The target was an NAD(P)-dependent oxidoreductase from Pseudomonas aeruginosa.

Target sequence: GLAVVAAPVFGRTDVAEAGKLNIVVGGPEEAIEQVKALLEIMGQKTWFFGKDPRGAMAVKISGNFMIASAIESMGESVALVKRLGVEPGRFMELMSSTLFDAPVYRNYGPQIVEQRFTPARFRLVLGLKDVDLALSAGKRHNVPLPLASLLHDVLLEAIAHGDGESDWTALAKVALSRSGQI

Starting minibinder: MTLRELFSRMRRVLEELGEDFEEVEDEDDFEDFDEDSTVIFVVDPGGRIVAIAIIDSDGRVVVLRRRR

The two are predicted to dock like this:
């Protein structure tokens, strides 16, 4: 029969334009070899996660859940330091240049500090979809995801306040609102 | 890489191999190929690529299907 190769990717549009995406691939090795030239067009490195395409999809779902978690923790931390009189830009510069020196923090941190939630690079309703995928997989396989459950409700709160079409960093707006700072 | 740029590169490679693919899905609102994108390849038992599906961040799908 037919073989399926799943190839989700990690990397923002600018990374994709540079041909530097990290590609997560799952499928029979013989089929992956047949599409190798196409994978090389897509990105700089391909990461194999087994012959079942569902493994690659699980890696992608989990990675997106980790990104949403990072955004939430940055939003709550910014709200806290602001309340205590700390300049949030300096706080985020420290964190993203030391302990959290990674694209997720370097790119989303400034957005959160500057409260730049429009135009969306990734709409918040899509963030809810990604968190729902993680929860569904967890439910199906008896893996509890309490942080994802929390994120689900915060995303719904953002949507109820009209931020569904804002960037998903608008999660950080909820922390500010809950603390009376906006 | 934009989704259109990815399509263009893939089509060129497929054409150089003598393969003829047609696009079968509407792409009116396709924006960017990014971290929420997924590509699905379908390969037959003989090792030929039968279809390529590209799923964007909005969950919209564009399919390139081999004509023969």
């Amino acid at each position: 029969g037919l073989a399926v190769v799943a190839a989700p990717v990690f990397g923002r549009t600018d990374v994709a334009e540079a041909g530097k995406l990290n590609i997560v691939v799952g499928g029979p090795e013989e089929a992956i070899e047949q599409v190798k030239a196409l994978l090389e067009i897509m990105g700089q490195k391909t990461w194999f996660f087994g012959k079942d395409p569902r493994g690659a999809m699980a890696v992608k779902i989990s990675g997106n859940f980790m990104i949403a978690s990072a955004i939430e923790s940055m939003g709550e931390s910014v709200a806290l330091v602001k309340r205590l009189g700390v300049e949030p830009g300096r706080f985020m510069e420290l964190m993203s240049s030391t302990l959290f020196d990674a694209p997720v923090y370097r790119n989303y941190g400034p957005q959160i500090v500057e409260q730049r939630f429009t135009p969306a690079r990734f709409r918040l309703v899509l963030g809810l979809k990604d968190v729902d995928l993680a929860l569904s997989a967890g439910k199906r396989h008896n893996v509890p995801l309490p942080l994802a459950s929390l994120l689900h409700d915060v995303l719904l709160e953002a949507i109820a306040h009209g931020d569904g079409e804002s960037d998903w960093t608008a999660l950080a707006k909820v922390a500010l609102s809950r603390s009376g700072q906006i | 890489m934009t989704l259109r740029e990815l399509f263009s590169r893939m089509r060129r490679v497929l054409e150089e191999l003598g393969e003829d693919f047609e696009e079968v899905e509407d792409e009116d609102d396709f924006e960017d190929f990014d971290e929420d994108s997924t590509v699905i390849f379908v390969v037959d038992p003989g090792g030929r690529i039968v279809a390529i599906a590209i799923i964007d961040s909005d969950g919209r799908v564009v399919v390139l299907r081999r004509r023969r």

All structures and binding outcomes here were computed, and none was tested by experiment.

The first step was p.Pro45Gln, at a binder loop residue that rested on the target's Gly1. The modelled interface was essentially unchanged, and the starting design remained the reference. Glutamine also lay against Gly1, while a few contacts elsewhere lapsed.

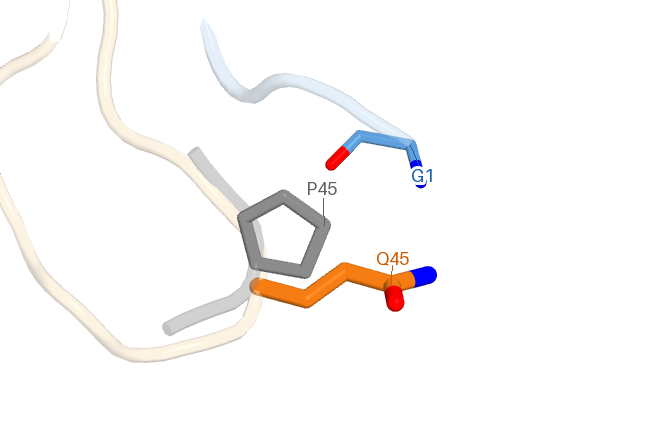
The p.Pro45Gln replacement beside target Gly1, with the old side chain gray, the new one orange and the target blue. Throughout, dashed lines are the polar contacts of just the one model drawn; the text goes by what most predictions agree on, which may be fewer bonds.

Next came p.Met10Phe + p.Asp29Glu + p.Phe30Leu. Met10, in the binder's first helix, touched target Leu38 and Met42, while the two loop residues had no lasting contact. The calculation showed no real preference, so the reference stayed. Phe10 additionally reached target Ile41, but binder Asp36 lost its hydrogen bond to target Asn64, perhaps offsetting the gain.

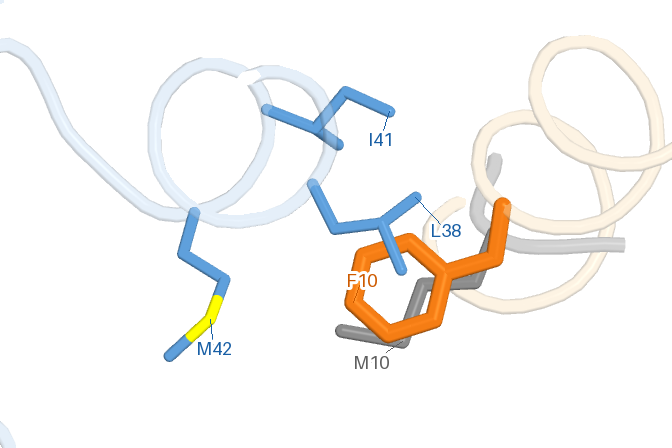
The p.Met10Phe replacement with target Leu38, Ile41 and Met42.

In p.Met10Phe + p.Glu35His + p.Ser37Asn, the same helix replacement was joined by two others. Binder Glu35, in a loop, had backbone hydrogen bonds to target Gly11 and Lys60, and Ser37, in the second strand, paired with target Val9. The modelled interface improved, and this design became the reference. Phe10 again reached Ile41, Asn37 kept the pairing, and His35 now lay against target Met57, Ile61 and Leu133. Binder Asp34 also gained a salt bridge to target Lys129. A ring may suit that nonpolar patch better than a carboxylate, though no single replacement could be credited.

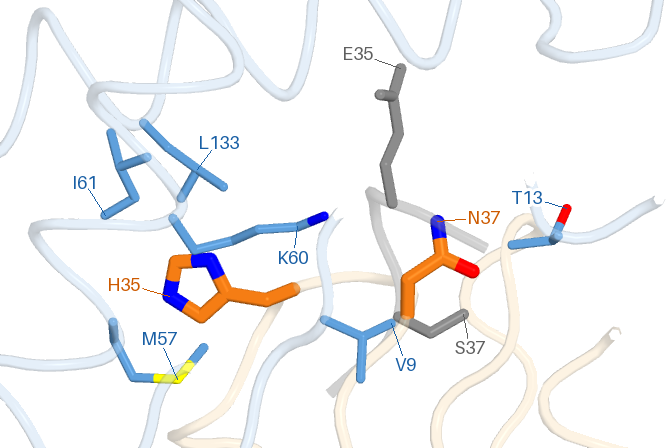
The p.Glu35His + p.Ser37Asn replacements, with the old binder laid onto the new pose, near target Val9, Met57, Ile61 and Leu133.

The step p.Ile40Tyr + p.Phe41Leu + p.Pro45Leu altered the binder's second strand and the following loop. Ile40 had touched target Ala6, and Pro45 target Gly1. Phe41 had paired with target Val5 and nestled among Val5, Val35, Leu38 and Leu39. The variant was strongly disfavored by the calculation and was dropped. It had no reliable pose from which to read contacts, but leucine may have underfilled the hydrophobic pocket, or tyrosine crowded the strand.

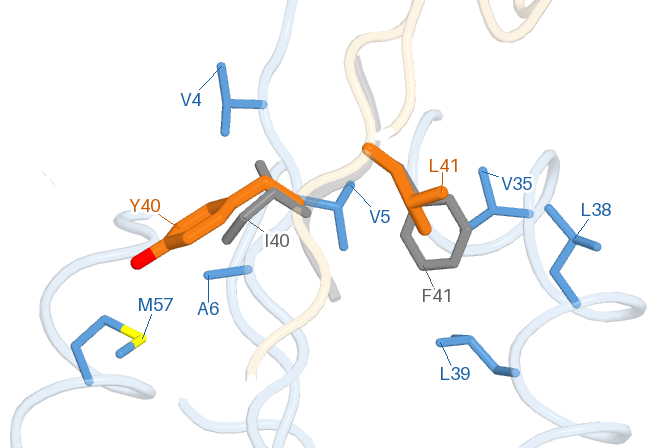
The p.Phe41Leu + p.Ile40Tyr replacements with target Val5, Ala6, Val35, Leu38 and Leu39.

With p.Leu6Val + p.Arg9Phe + p.Pro45Leu, attention fell mainly on the binder helix, where Leu6 touched target Ile41 and Met42, and Arg9 touched Ile41. The result was predicted to bind more weakly and was set aside. Phe9 still met Ile41, but Val6 and binder Val13 no longer did. Thinner helix packing may have outweighed a new backbone bond from Leu45 to target Gly1.

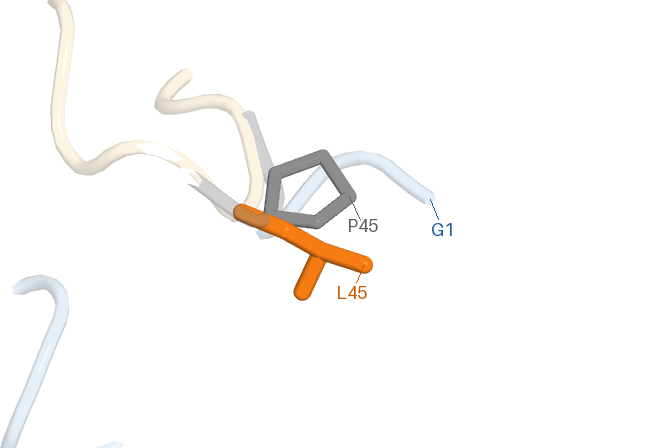
The p.Pro45Leu replacement beside target Gly1.

The replacement p.Val50Ala shortened a residue in the binder's third strand that only grazed target Leu2. Predicted binding held level, and the reference was kept. Alanine made no lasting contact, suggesting that the valine had contributed little.

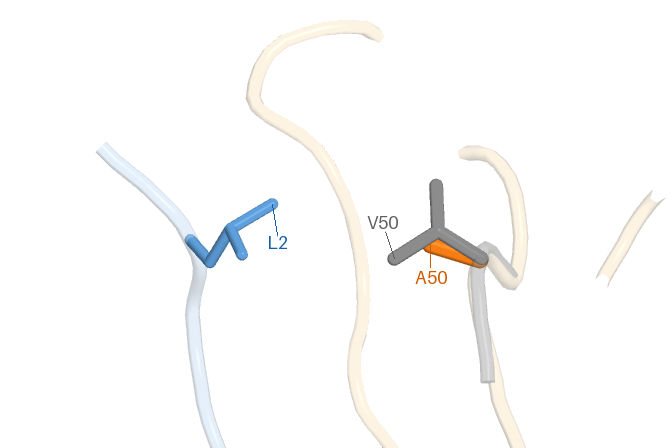
The p.Val50Ala replacement near target Leu2.

Then p.Asp34Asn + p.Pro45Met changed the binder's salt bridge partner for target Lys129 and its contact with Gly1. The modelled interface neither improved nor deteriorated, and neither replacement was kept. Asn34 bonded to Lys129 through the backbone and Met45 still touched Gly1, so the charge pair seemed dispensable.

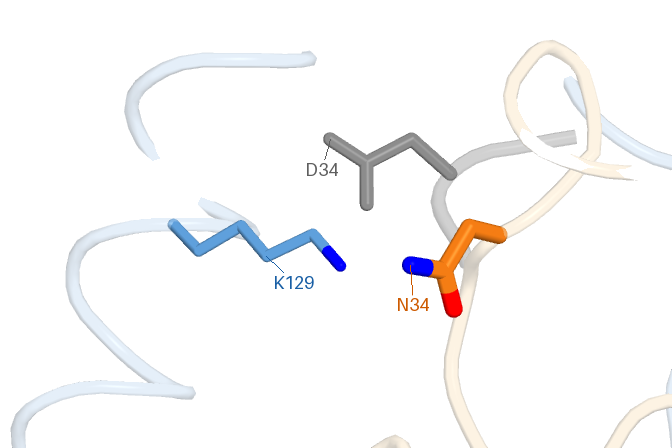
The p.Asp34Asn replacement beside target Lys129.

In the binder helix, p.Val13Thr added a hydroxyl where valine lay against target Ile41. The calculation rated it about equal to the reference, which stood. Threonine touched target Leu38 and Ile41, its valine-like shape probably preserving the fit.

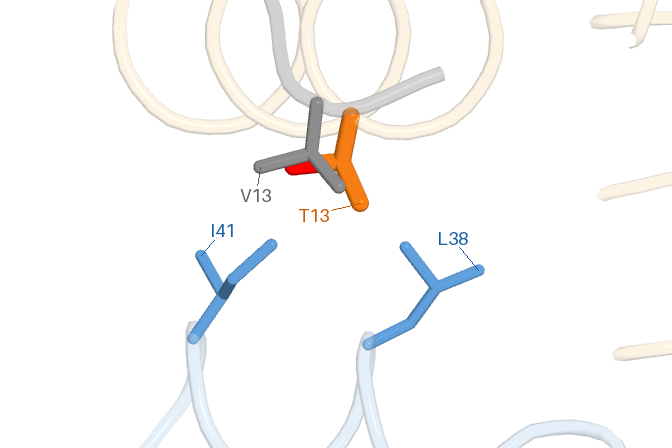
The p.Val13Thr replacement with target Leu38 and Ile41.

The following step was p.Leu6Phe + p.Arg9Asp + p.Asp36Asn. Both helix residues had touched target Ile41, and Leu6 also Met42, while Asp36 rested on target Phe122 near the like charge of Asp130. Predicted binding scarcely moved, and nothing was carried forward. Asn36 kept Phe122 without the repulsion, but Phe6 shifted to target Leu21 and Asp9 only brushed the surface. Gain and loss may have cancelled.

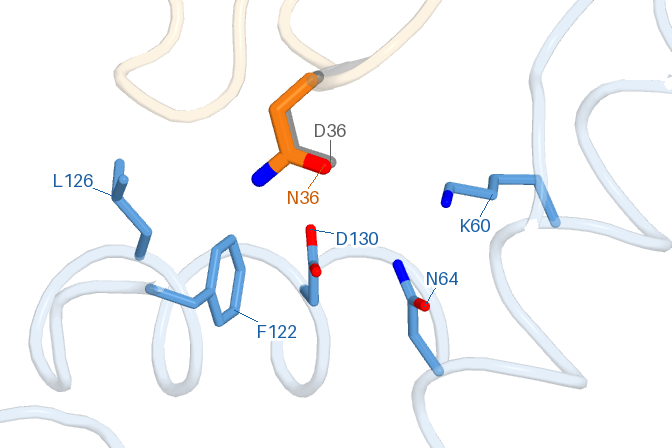
The p.Asp36Asn replacement with target Lys60, Asn64, Phe122, Leu126 and Asp130.

With p.Val43Ile, a methyl group was added to a binder strand residue that paired with target Ala3 and touched Ala31 and Gln34. The modelled interface was much as before, leaving the reference in place. Isoleucine kept the pairing and Ala31 while trading Gln34 for target Val35, so either branched side chain appeared to fit.

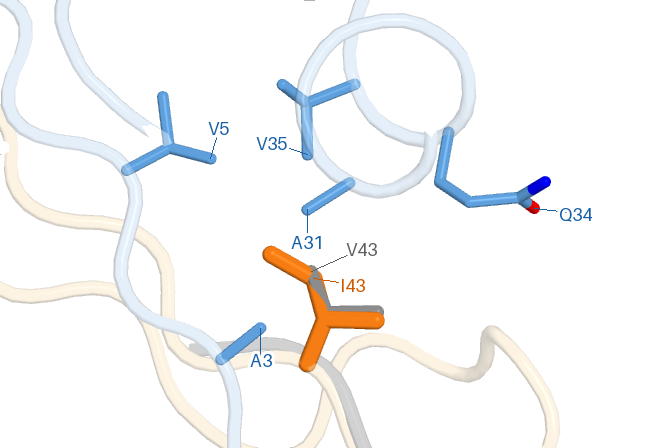
The p.Val43Ile replacement with target Ala3, Ala31, Gln34 and Val35.

The step p.Leu6Met + p.Ile52Leu + p.Ser57Phe involved binder Leu6, on target Ile41 and Met42, and two marginal contacts: Ile52 near target Leu38, and Ser57 near Phe122 and Leu126. The modelled interface deteriorated, and the variant was discarded. Met6 merely skimmed Met42, Leu52 lost contact, and Phe57 lay on target Thr13. The new aromatic contact apparently did not repay looser packing against the target helix.

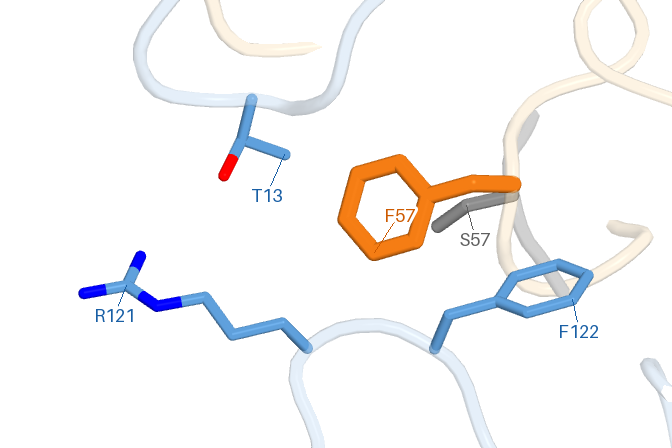
The p.Ser57Phe replacement with target Thr13, Arg121 and Phe122.

In p.Phe33Glu + p.Val43Ser + p.Pro45Leu, the binder residues concerned had touched, respectively, target Val4, the Ala3, Ala31 and Gln34 cluster, and Gly1. This design was predicted to bind far more weakly and was abandoned. No trustworthy pose emerged. Putting a charge and a small polar group into hydrophobic contacts was a plausible cause, although Leu45, present only in disfavored variants, could have contributed.

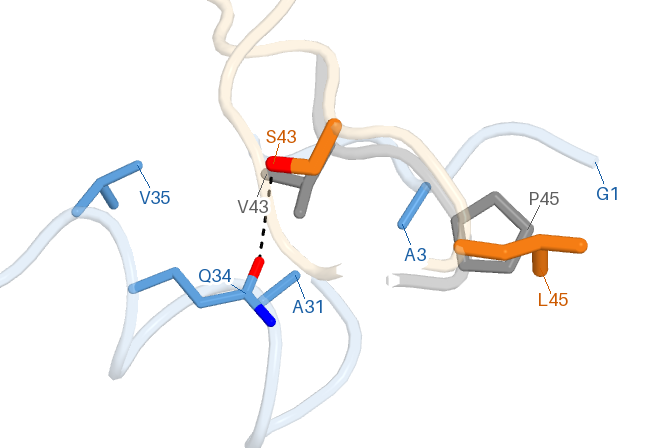
The p.Val43Ser + p.Pro45Leu replacements with target Gly1, Ala3, Ala31, Gln34 and Val35.

Next, p.Asp34Arg + p.Ile40Val reversed the binder charge paired with target Lys129 and trimmed the strand residue on target Ala6. The calculation favored the pair, which became the reference. Arg34 held Lys129 by a backbone hydrogen bond, Val40 lightly touched target Val4 and Val5, and binder Asp36 regained its bond to target Asn64. The smaller residue may have let the strand settle closer, but the two effects were not separated.

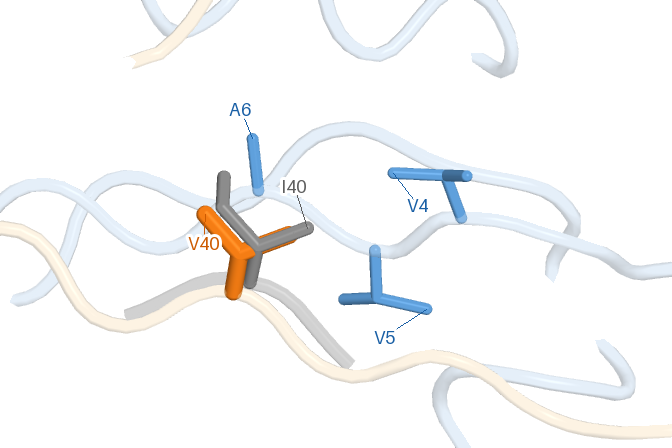
The p.Ile40Val replacement with target Val4, Val5 and Ala6.

The replacement p.Thr38Trp enlarged a binder strand residue that sat against target Pro8 and Met57. The modelled interface deteriorated sharply, so threonine stayed. Tryptophan kept both partners and added target Lys60, yet binder Phe33, Arg34 and His35 lost contacts with target Ala6, Lys129 and Met57, respectively. The bulky ring probably displaced the neighboring loop.

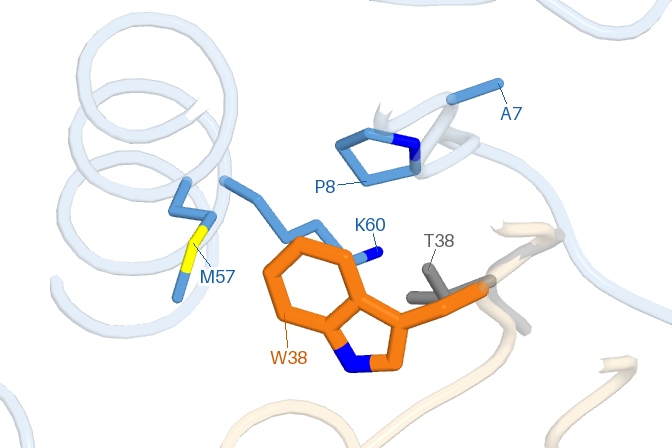
The p.Thr38Trp replacement with target Ala7, Pro8, Met57 and Lys60.

With p.Pro45Tyr + p.Asp58Tyr, tyrosines replaced the binder's contact with target Gly1 and its salt bridge to Arg123. Weaker binding was predicted, and the reference was retained. Tyr45 added a backbone bond to Gly1, while Tyr58 lay on Arg123 and formed hydrogen bonds with it and target Ala120. These additions may not have compensated for the lost charge pair.

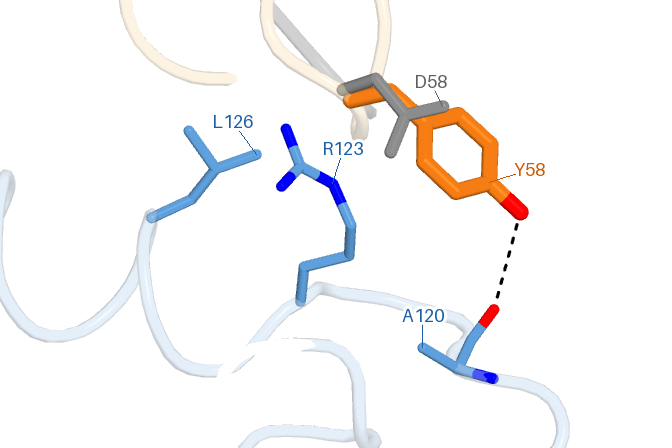
The p.Asp58Tyr replacement with target Ala120, Arg123 and Leu126.

Then p.Val42Gly removed a binder strand side chain that rested on target Leu2. The design was predicted to bind more tightly and took over as the reference. Glycine hardly touched Leu2 and Ala3, but binder Val50 now packed against Leu2, Phe30 against target Val4, and Phe33 against target Arg54. Although glycine usually destabilizes strands, here it seemed to make room for other side chains.

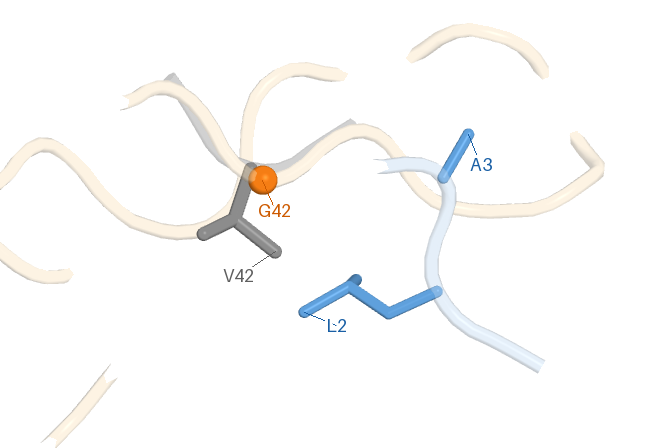
The p.Val42Gly replacement with target Leu2 and Ala3.

The step p.Phe7Ala + p.Asp29Glu changed a helix residue and a loop residue of the binder, neither in lasting contact with the target. The modelled interface improved, and both were carried forward. Neither new residue made steady contact either, so the contacts did not explain the gain.

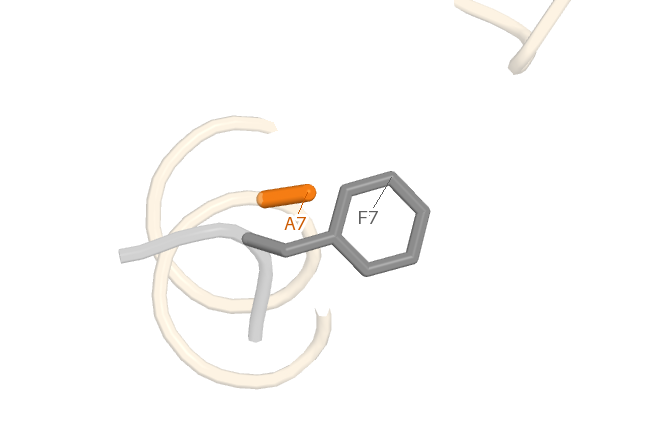
The p.Phe7Ala replacement, with no target residue close enough to be drawn.

That design was the best overall and was strongly favored over the start, with a confidently modelled interface. It carried p.Phe7Ala + p.Met10Phe + p.Asp29Glu + p.Asp34Arg + p.Glu35His + p.Ser37Asn + p.Ile40Val + p.Val42Gly.

Final minibinder: MTLRELASRFRRVLEELGEDFEEVEDEDEFEDFRHDNTVVFGVDPGGRIVAIAIIDSDGRVVVLRRRR

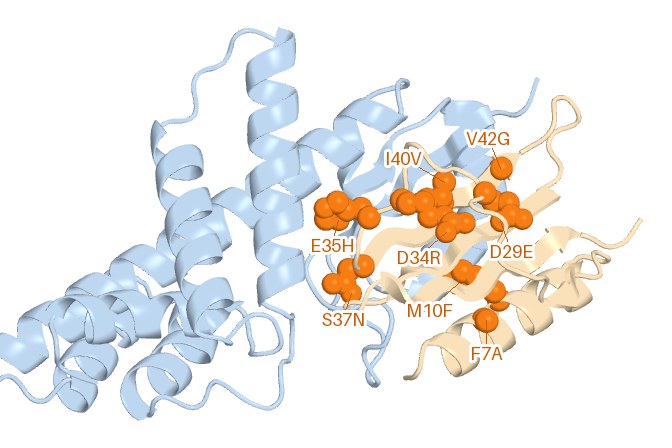
The final complex, with the target pale blue, the binder pale orange and side chains that differ from the start as orange spheres.

The predictions favored a binder strand whose residues 37, 39, 41 and 43 paired through the backbone with target Val9, Ala7, Val5 and Ala3. Along it, they favored Phe41 in the hydrophobic pocket, valine or isoleucine at 43, and compact residues at 38, 40 and 42. Nonpolar helix residues, notably Phe10 and Val13, covered target Leu38, Ile41 and Met42. In the binder's loops, the preferred design placed Phe30 and Phe33 on target Val4, His35 against Met57 and Asp130, and Asp58 opposite Arg123, while position 34 needed no negative charge.

The calculation argued most clearly against bulk at binder position 38. Less certainly, because the replacements came in groups, it disfavored shrinking Phe41 while enlarging residue 40, putting polar groups at 33 and 43, loosening the helix packing and giving up the Arg123 salt bridge. No variant altering Pro45 was favored, even when it added a hydrogen bond.